# An antibody Fv against a DUF255 domain-containing protein

## The starting interface

The starting design is an antibody Fv modelled against a DUF255 domain-containing protein from *Pedobacter frigiditerrae*. All structures and binding effects described here are computed rather than measured.

Target sequence: MKYLLIVMLMISSLSSKAQKIYSFNQLDSLQNIEKKNIIVFVSASWCNYCKAMDETVFKEPAIIKLLDQQYYFVELNAEDQTPIVYQNHKFSFNPSLGFHEMAIILANKQKLTFPSIYILTNANEILYQHKGFIKATNLFKVLNNIKY

Starting design: VH: DVQLQESGPSLVKPSQTLSLTCSVTGDSIGSNTWSWIRKFPGNRLEYMGYVNDDDETHYNPSLKSRISITRDTSKNQYYLDLNSVTTEDTATYYCANTNSFYWGQGTLVTVSA VL: DIVLTQSPATLSVTPGNSVSLSCRASQSIFIAKHWYQQKSHESPRLLIKATKVLASGIPSRFSGSGSGTDFTLSINSVETEDFGMYFCQQDFYLFDTFGGGTKLEIK

Computed backbone of the complex, before any changes:
Amino acid sequence: MKYLLIVMLMISSLSSKAQKIYSFNQLDSLQNIEKKNIIVFVSASWCNYCKAMDETVFKEPAIIKLLDQQYYFVELNAEDQTPIVYQNHKFSFNPSLGFHEMAIILANKQKLTFPSIYILTNANEILYQHKGFIKATNLFKVLNNIKY
Amino acid sequence: DVQLQESGPSLVKPSQTLSLTCSVTGDSIGSNTWSWIRKFPGNRLEYMGYVNDDDETHYNPSLKSRISITRDTSKNQYYLDLNSVTTEDTATYYCANTNSFYWGQGTLVTVSA
Amino acid sequence: DIVLTQSPATLSVTPGNSVSLSCRASQSIFIAKHWYQQKSHESPRLLIKATKVLASGIPSRFSGSGSGTDFTLSINSVETEDFGMYFCQQDFYLFDTFGGGTKLEIK
Repeated sequence: MKYLLIVMLMISSLSSKAQKIYSFNQLDSLQNIEKKNIIVFVSASWCNYCKAMDETVFKEPAIIKLLDQQYYFVELNAEDQTPIVYQNHKFSFNPSLGFHEMAIILANKQKLTFPSIYILTNANEILYQHKGFIKATNLFKVLNNIKY
Repeated sequence: DVQLQESGPSLVKPSQTLSLTCSVTGDSIGSNTWSWIRKFPGNRLEYMGYVNDDDETHYNPSLKSRISITRDTSKNQYYLDLNSVTTEDTATYYCANTNSFYWGQGTLVTVSA
Repeated sequence: DIVLTQSPATLSVTPGNSVSLSCRASQSIFIAKHWYQQKSHESPRLLIKATKVLASGIPSRFSGSGSGTDFTLSINSVETEDFGMYFCQQDFYLFDTFGGGTKLEIK
């Protein structure tokens, strides 16, 4: 009893600092369990501002807590060649454009810029988009003020 | 509220250039993506193309050598030029932002000698 | 190329009855199916966005459903103001495609 309680406290402390990251492949099942808005962080491997957001903005405890409570957080590398199955459709890398179809679709005929943030409803309606780096304080305001 | 309004000639002769203007109020065309769509007699809709927030354009392949979409952010207007028209280009032309679901009222353009 | 095929081309209905309009995509694509109503000499009016989300100000007798290649607009208890053209739209990828339309008319 005592050792189990101590272990549970230590596990809880460690796990509370990690940002949970989902993939589009998981969202259909997750939305059947609990409907939440989706936040997509679109990045590229060469993007220094994307790395900066990963190391600062998405490490901020207030952001982690808000995302964990109210969103499914998805990271999408726009140059990932792995197919995504989502909403009964297979999305593939587009070799002529050099990006994954999912990233192109999210840009919705606009210039694809890295990093980018998209907030979607569980029906994939775009509620918010931001091109470029966004500071943690500004992202927190956006996430906290989104109405469904 | 966002409003889109088409303006231009209602009659164009074959081989001429069809030129239309879309005037936008309630939003800046310097952001977002702005499209032209036409409806033929018989109710078929055709997406013609767009100009986006970085002046990038993409045109329906069926029109690619004849179409030009441009914008003037200082006037909050964007434009359609369709070269070398034929009677098959007779249609109602709409300016639209289908990302935000805004449509103009449409303007009928007849191509006739 | 993605082709949207709407059926039937014309649907005759007595007011008060319910109808379903079909839109079929040539490929299994899903993300952004929309439904529009268009009456004579008017611009298209958004009814349903993202397959099933009712647009603001649209009566609840309209609903959307579908998956894969098959999508449906349903009108429960058709009213006289519902007669007109209905278009499905797909805004996948680099530009939009539209179905050929269904004319809803009084029987």

Numbering is sequential along each chain. Binder residues are marked heavy or light, and all others belong to the target.

The heavy chain faces the target loop from Asn108 to Lys111, where heavy Thr33 and heavy Tyr50 rest against Lys109. Three target lysines form salt bridges: Lys109 with light Asp96, Lys111 with heavy Asp54, and Lys131 with heavy Asp53. The light chain also meets Gln87, His89, Glu125 and the helix bearing Ile105. Each mutant is built from the incumbent, the best design so far, and compared with it.

## The heavy chain at the Lys109 loop

When heavy N52E is put into the binder, predicted affinity for the target falls. In CDR-H2, heavy Asn52 hydrogen-bonds to the Lys109 backbone and lies against Gln110. The glutamate cannot be placed reliably, so the structural cause is uncertain. The starting design remains the incumbent.

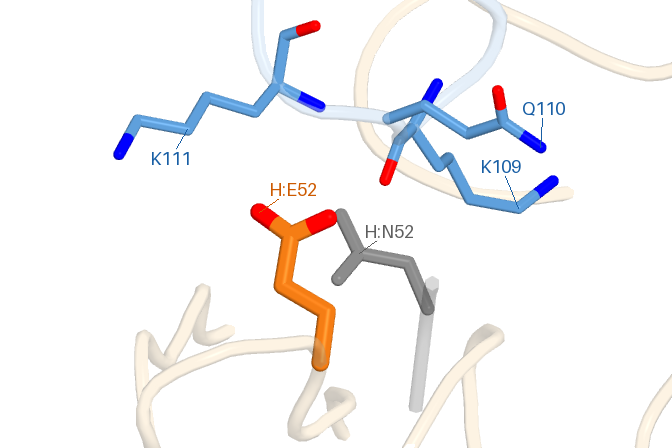
Heavy N52E, with the old side chain in gray, the new one in orange, and target Lys109, Gln110 and Lys111 in blue. Each close-up shows one of several predicted models, with close polar atoms joined by dashes; the text follows the consensus of the predictions, so the two can differ.

Should heavy T33V be adopted, the target is expected to be held more tightly. This CDR-H1 threonine touches only Lys109, whereas valine also reaches Gln110, which heavy Asn52 releases. Elsewhere, light Gln27 gains a hydrogen bond to His89 and light Ala50 meets Glu125. A methyl in place of a hydroxyl plausibly suits the aliphatic stems of Lys109 and Gln110. This mutant becomes the incumbent.

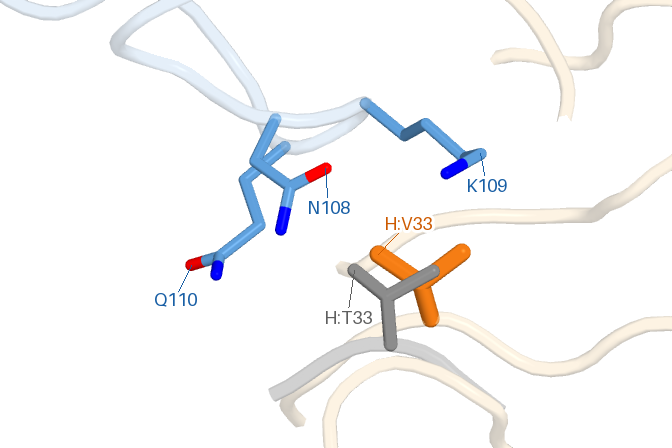
Heavy T33V beside target Asn108, Lys109 and Gln110.

## Contacts around Glu125, His89 and Lys131

Consider light A50G, which is predicted to leave binding about the same. The CDR-L2 alanine rests against Glu125, while glycine only grazes it, suggesting that the methyl contributes little. The alanine stays.

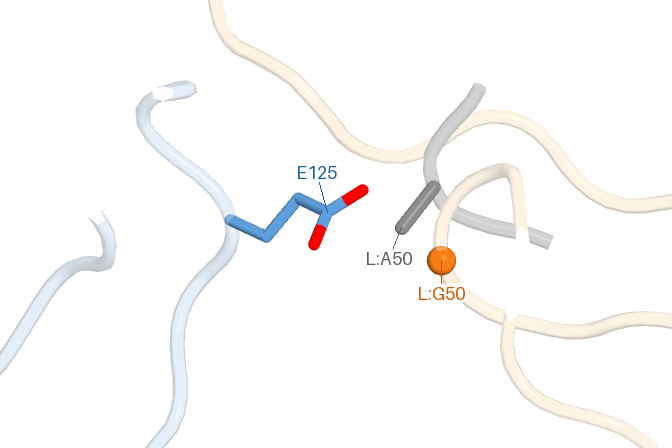
Light A50G beside target Glu125.

With light Q27H in the binder, modelled affinity holds. The CDR-L1 glutamine lies against His89 and hydrogen-bonds to it, whereas histidine scarcely reaches it. That bond appears dispensable, and the incumbent is unchanged.

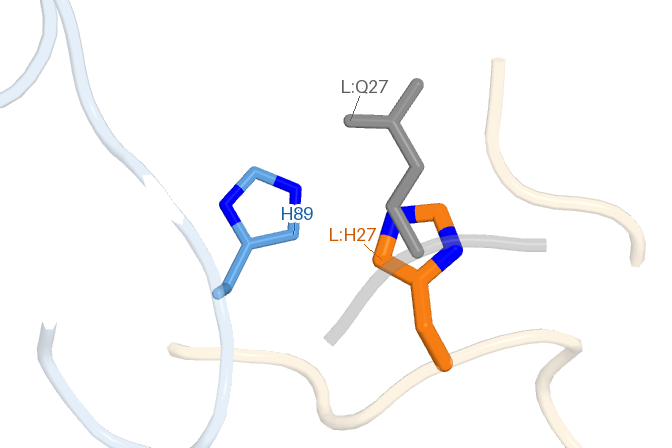
Light Q27H beside target His89.

Should heavy D53E and light I31L be adopted together, the target is predicted to be held about as tightly. Heavy Glu53 keeps the salt bridge to Lys131 but trades a hydrogen bond to the Lys111 backbone for packing against Gln110 and Lys111. Light Leu31 reaches Ile105, where the incumbent's isoleucine has no persistent contact. The individual effects cannot be separated, and neither substitution is kept.

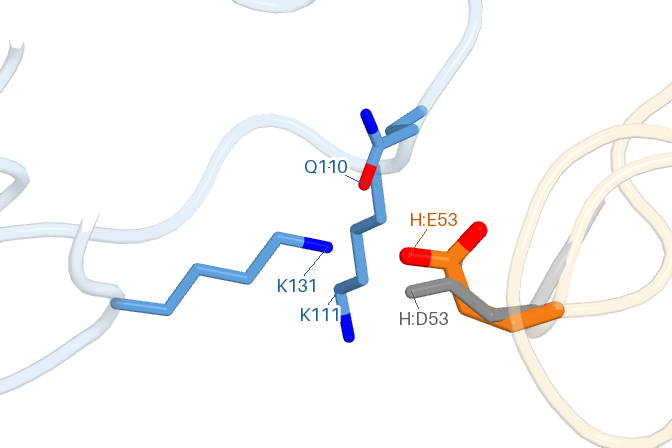
Heavy D53E with target Gln110, Lys111 and Lys131.

## CDR-L1 and the heavy-chain loops

Consider light F30I, which leaves computed binding essentially unchanged. In the incumbent, light Phe30 lies among Phe24, Phe91, Met102, Ile105, Leu106, Leu120 and Asn124. Isoleucine retains Phe91 and Met102 and picks up Tyr86 and Gln87, so one nonpolar arrangement may stand in for another. The phenylalanine is retained.

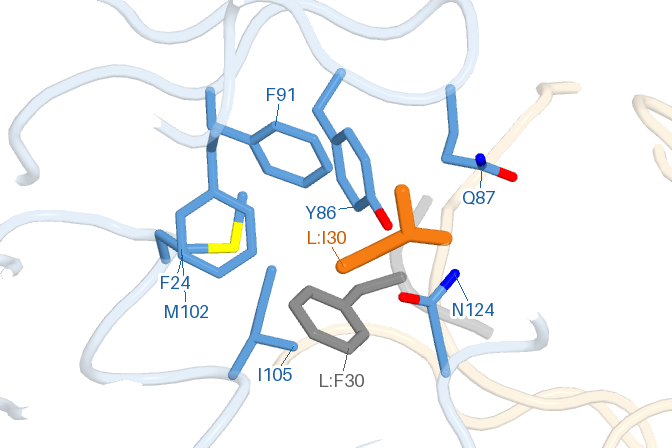
Light F30I among target residues including Tyr86, Gln87, Phe91 and Met102.

When light F30M is introduced, predicted affinity holds. Methionine gives up the ring's hydrophobic contacts and merely brushes Gln87 and Asn124. The contacts do not explain why this costs so little. The incumbent stands.

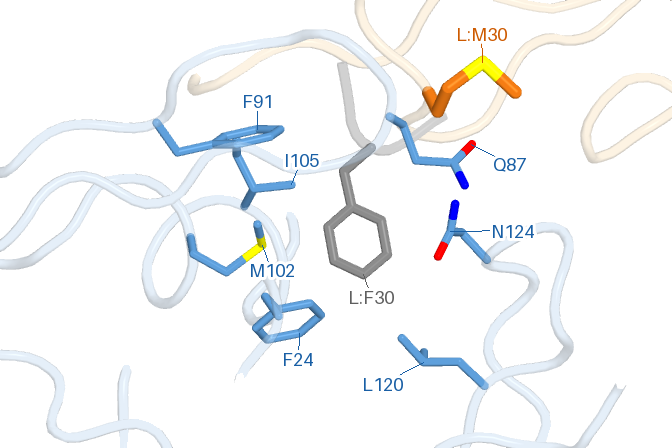
Light F30M with target residues including Gln87, Phe91, Ile105 and Asn124.

Should heavy D54S and heavy N99F be combined, the expected grip on the target stays much the same. Heavy Ser54 still touches Lys111 but loses the salt bridge. In CDR-H3, heavy Phe99 replaces hydrogen bonds to Asn108 with packing. Heavy Glu56 also gains contact with Lys111, while heavy Asp53 loses its bond to that residue's backbone. New packing may offset the polar losses, but the pair is not carried forward.

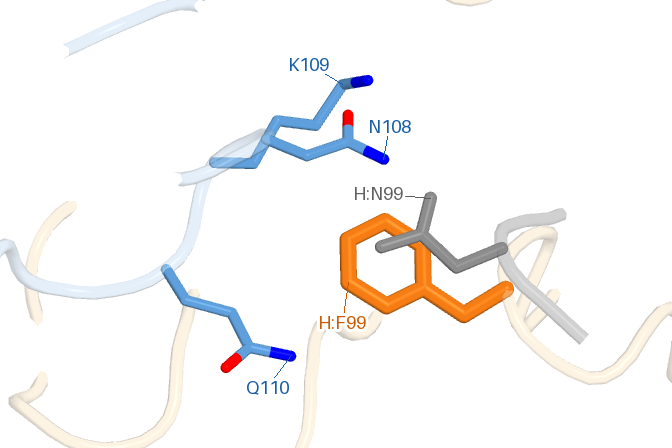
Heavy N99F beside target Asn108, Lys109 and Gln110.

Consider heavy N52E with light I31T, which together greatly improve predicted binding. Heavy Glu52 lies along Gln110 and hydrogen-bonds to the backbone of Lys111 instead of Lys109. Heavy Tyr50 takes up the Lys109 backbone, and heavy Asn99 also bonds to that lysine. Light Thr31 gains a hydrogen bond to Asn124, where isoleucine had no stable partner. Heavy Asp53 and light Gln27 lose their hydrogen bonds to the target.

Since heavy N52E alone is unfavorable in the starting design, the threonine hydroxyl is a plausible source of the gain, but the background differs and its effect is not isolated. Both substitutions enter the incumbent.

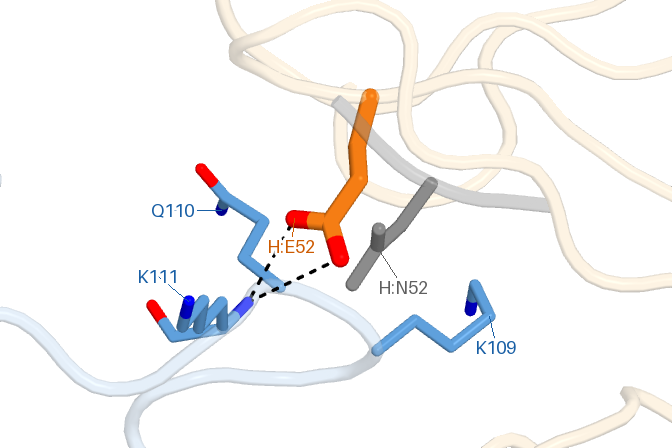
Heavy N52E with target Lys109, Gln110 and Lys111.

When light K33L is put into the binder, predicted affinity rises. Neither side chain touches the target consistently. Light Lys52 gains contact with Ala123, while hydrogen bonds are lost from heavy Asn99 to Lys109, light Asp91 to Asn108 and light Tyr93 to Glu101. These shifts do not explain the gain, which may arise indirectly from loop shape or reduced positive charge. The leucine is carried forward.

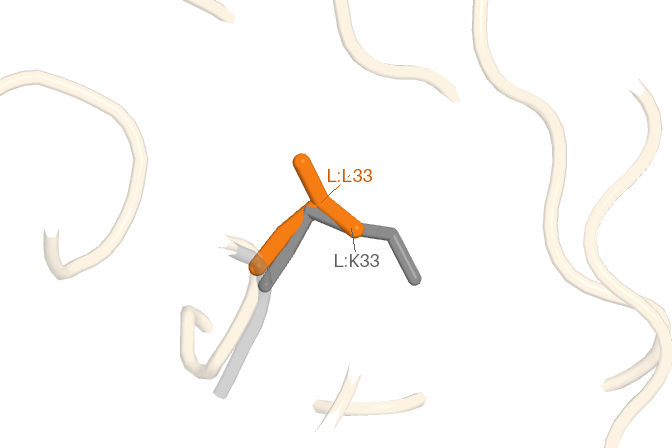
Light K33L, with no target residue near enough to be drawn.

Should light F30I be adopted in this background, the target is expected to be held more weakly. Light Phe30 now spans Tyr86, Gln87, His89, Phe91 and Asn124, and isoleucine loses Tyr86 and Asn124. Light Lys52 also leaves Ala123, and new hydrogen bonds from light Thr31 and light Tyr93 apparently fail to compensate. Because the same substitution was neutral earlier, the ring's value seems to depend on how the loop is seated. The phenylalanine stays.

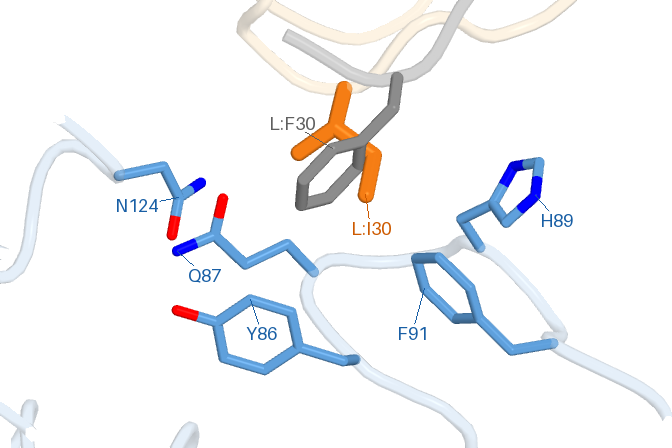
Light F30I with target Tyr86, Gln87, His89, Phe91 and Asn124.

## CDR-L3 and CDR-H2 around Lys109

Consider light F30L with light D91E, a pair that sharply worsens modelled binding. Leucine keeps the ring's partners except Asn124. Light Asp91 hardly reaches Lys109, whereas glutamate forms a salt bridge with it and a hydrogen bond to Asn108. Despite these and other gains, packing is lost between light Leu94 and Lys109, light Lys49 and Glu125, and light Lys52 and Ala123. The light chain may sit less well, although neither substitution can be blamed alone. Both are discarded.

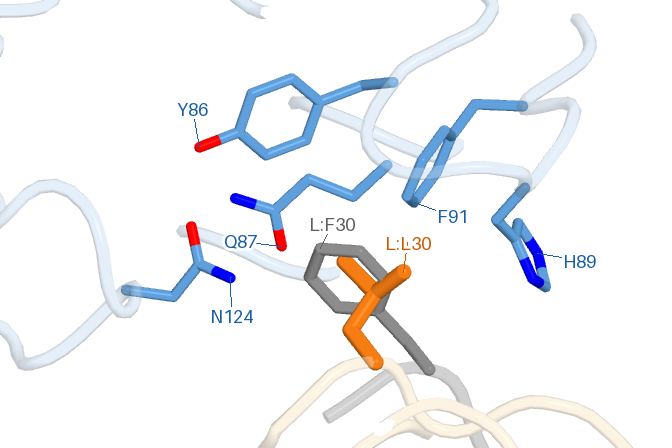
Light F30L with target Tyr86, Gln87, His89, Phe91 and Asn124.

When light D96W is introduced, predicted affinity falls steeply. Tryptophan lies against Lys109 but cannot replace the aspartate's salt bridge, and heavy Tyr47 loses contact with the same lysine. A bulky neutral ring probably leaves this enclosed positive charge poorly compensated. The aspartate is retained.

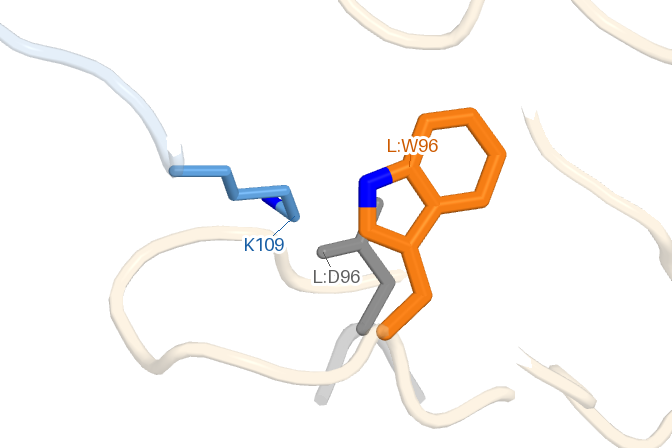
Light D96W beside target Lys109.

Should heavy E52S be adopted, the target is predicted to be held about equally tightly. Serine gives up Gln110 and the Lys111 backbone and only skims Lys109, which loses contacts from heavy Tyr47 and light Leu94 and its bond to heavy Tyr50. Neighbors may compensate, since heavy Asp53 and heavy Asp54 regain contacts with Lys111 and heavy Asn99 bonds to Lys109. Glutamate thus seems inessential, though it remains in the incumbent.

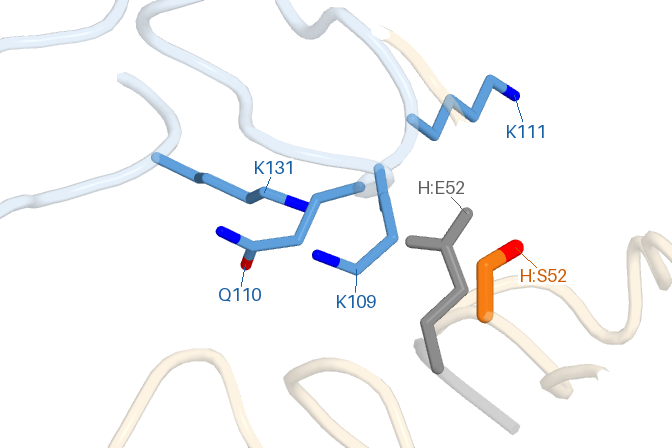
Heavy E52S with target Lys109, Gln110, Lys111 and Lys131.

## The interface as a whole

The best design carries heavy T33V, heavy N52E, light I31T and light K33L. It is predicted to bind far better than the starting design, and its interface is modelled with confidence.

Final design: VH: DVQLQESGPSLVKPSQTLSLTCSVTGDSIGSNVWSWIRKFPGNRLEYMGYVEDDDETHYNPSLKSRISITRDTSKNQYYLDLNSVTTEDTATYYCANTNSFYWGQGTLVTVSA VL: DIVLTQSPATLSVTPGNSVSLSCRASQSIFTALHWYQQKSHESPRLLIKATKVLASGIPSRFSGSGSGTDFTLSINSVETEDFGMYFCQQDFYLFDTFGGGTKLEIK

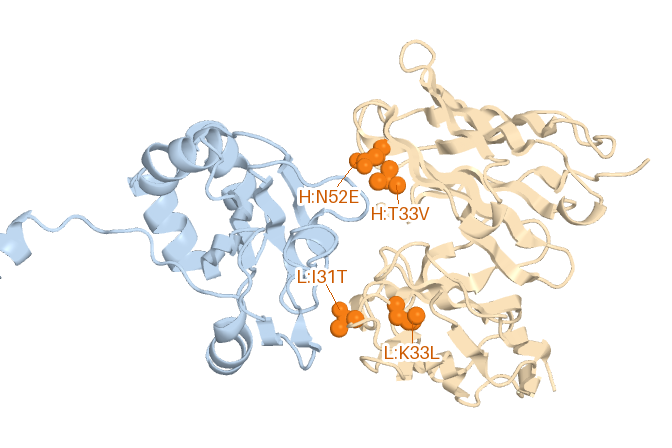
The final complex, with the target in pale blue, the binder in pale orange, and side chains that differ from the start as orange spheres.

The predictions favor a binder that surrounds Lys109 and answers its charge, with aspartate at light 96, a small nonpolar valine at heavy 33, and packing from heavy Tyr47, heavy Tyr50 and light Leu94. Acidic CDR-H2 residues pair with Lys111 and Lys131, although that loop tolerates some change. In CDR-L1, the preference is for an aromatic ring at light 30 against the Tyr86 to Phe91 surface, and for leucine over lysine at light 33. Threonine at light 31, bonded to Asn124, is favored together with heavy Glu52.

The predictions argue against replacing light Asp96 with a bulky neutral residue, exchanging light Phe30 for isoleucine in this final setting, or combining light F30L with light D91E. Added polar contacts alone are a poor guide, since a new salt bridge can accompany much weaker predicted binding.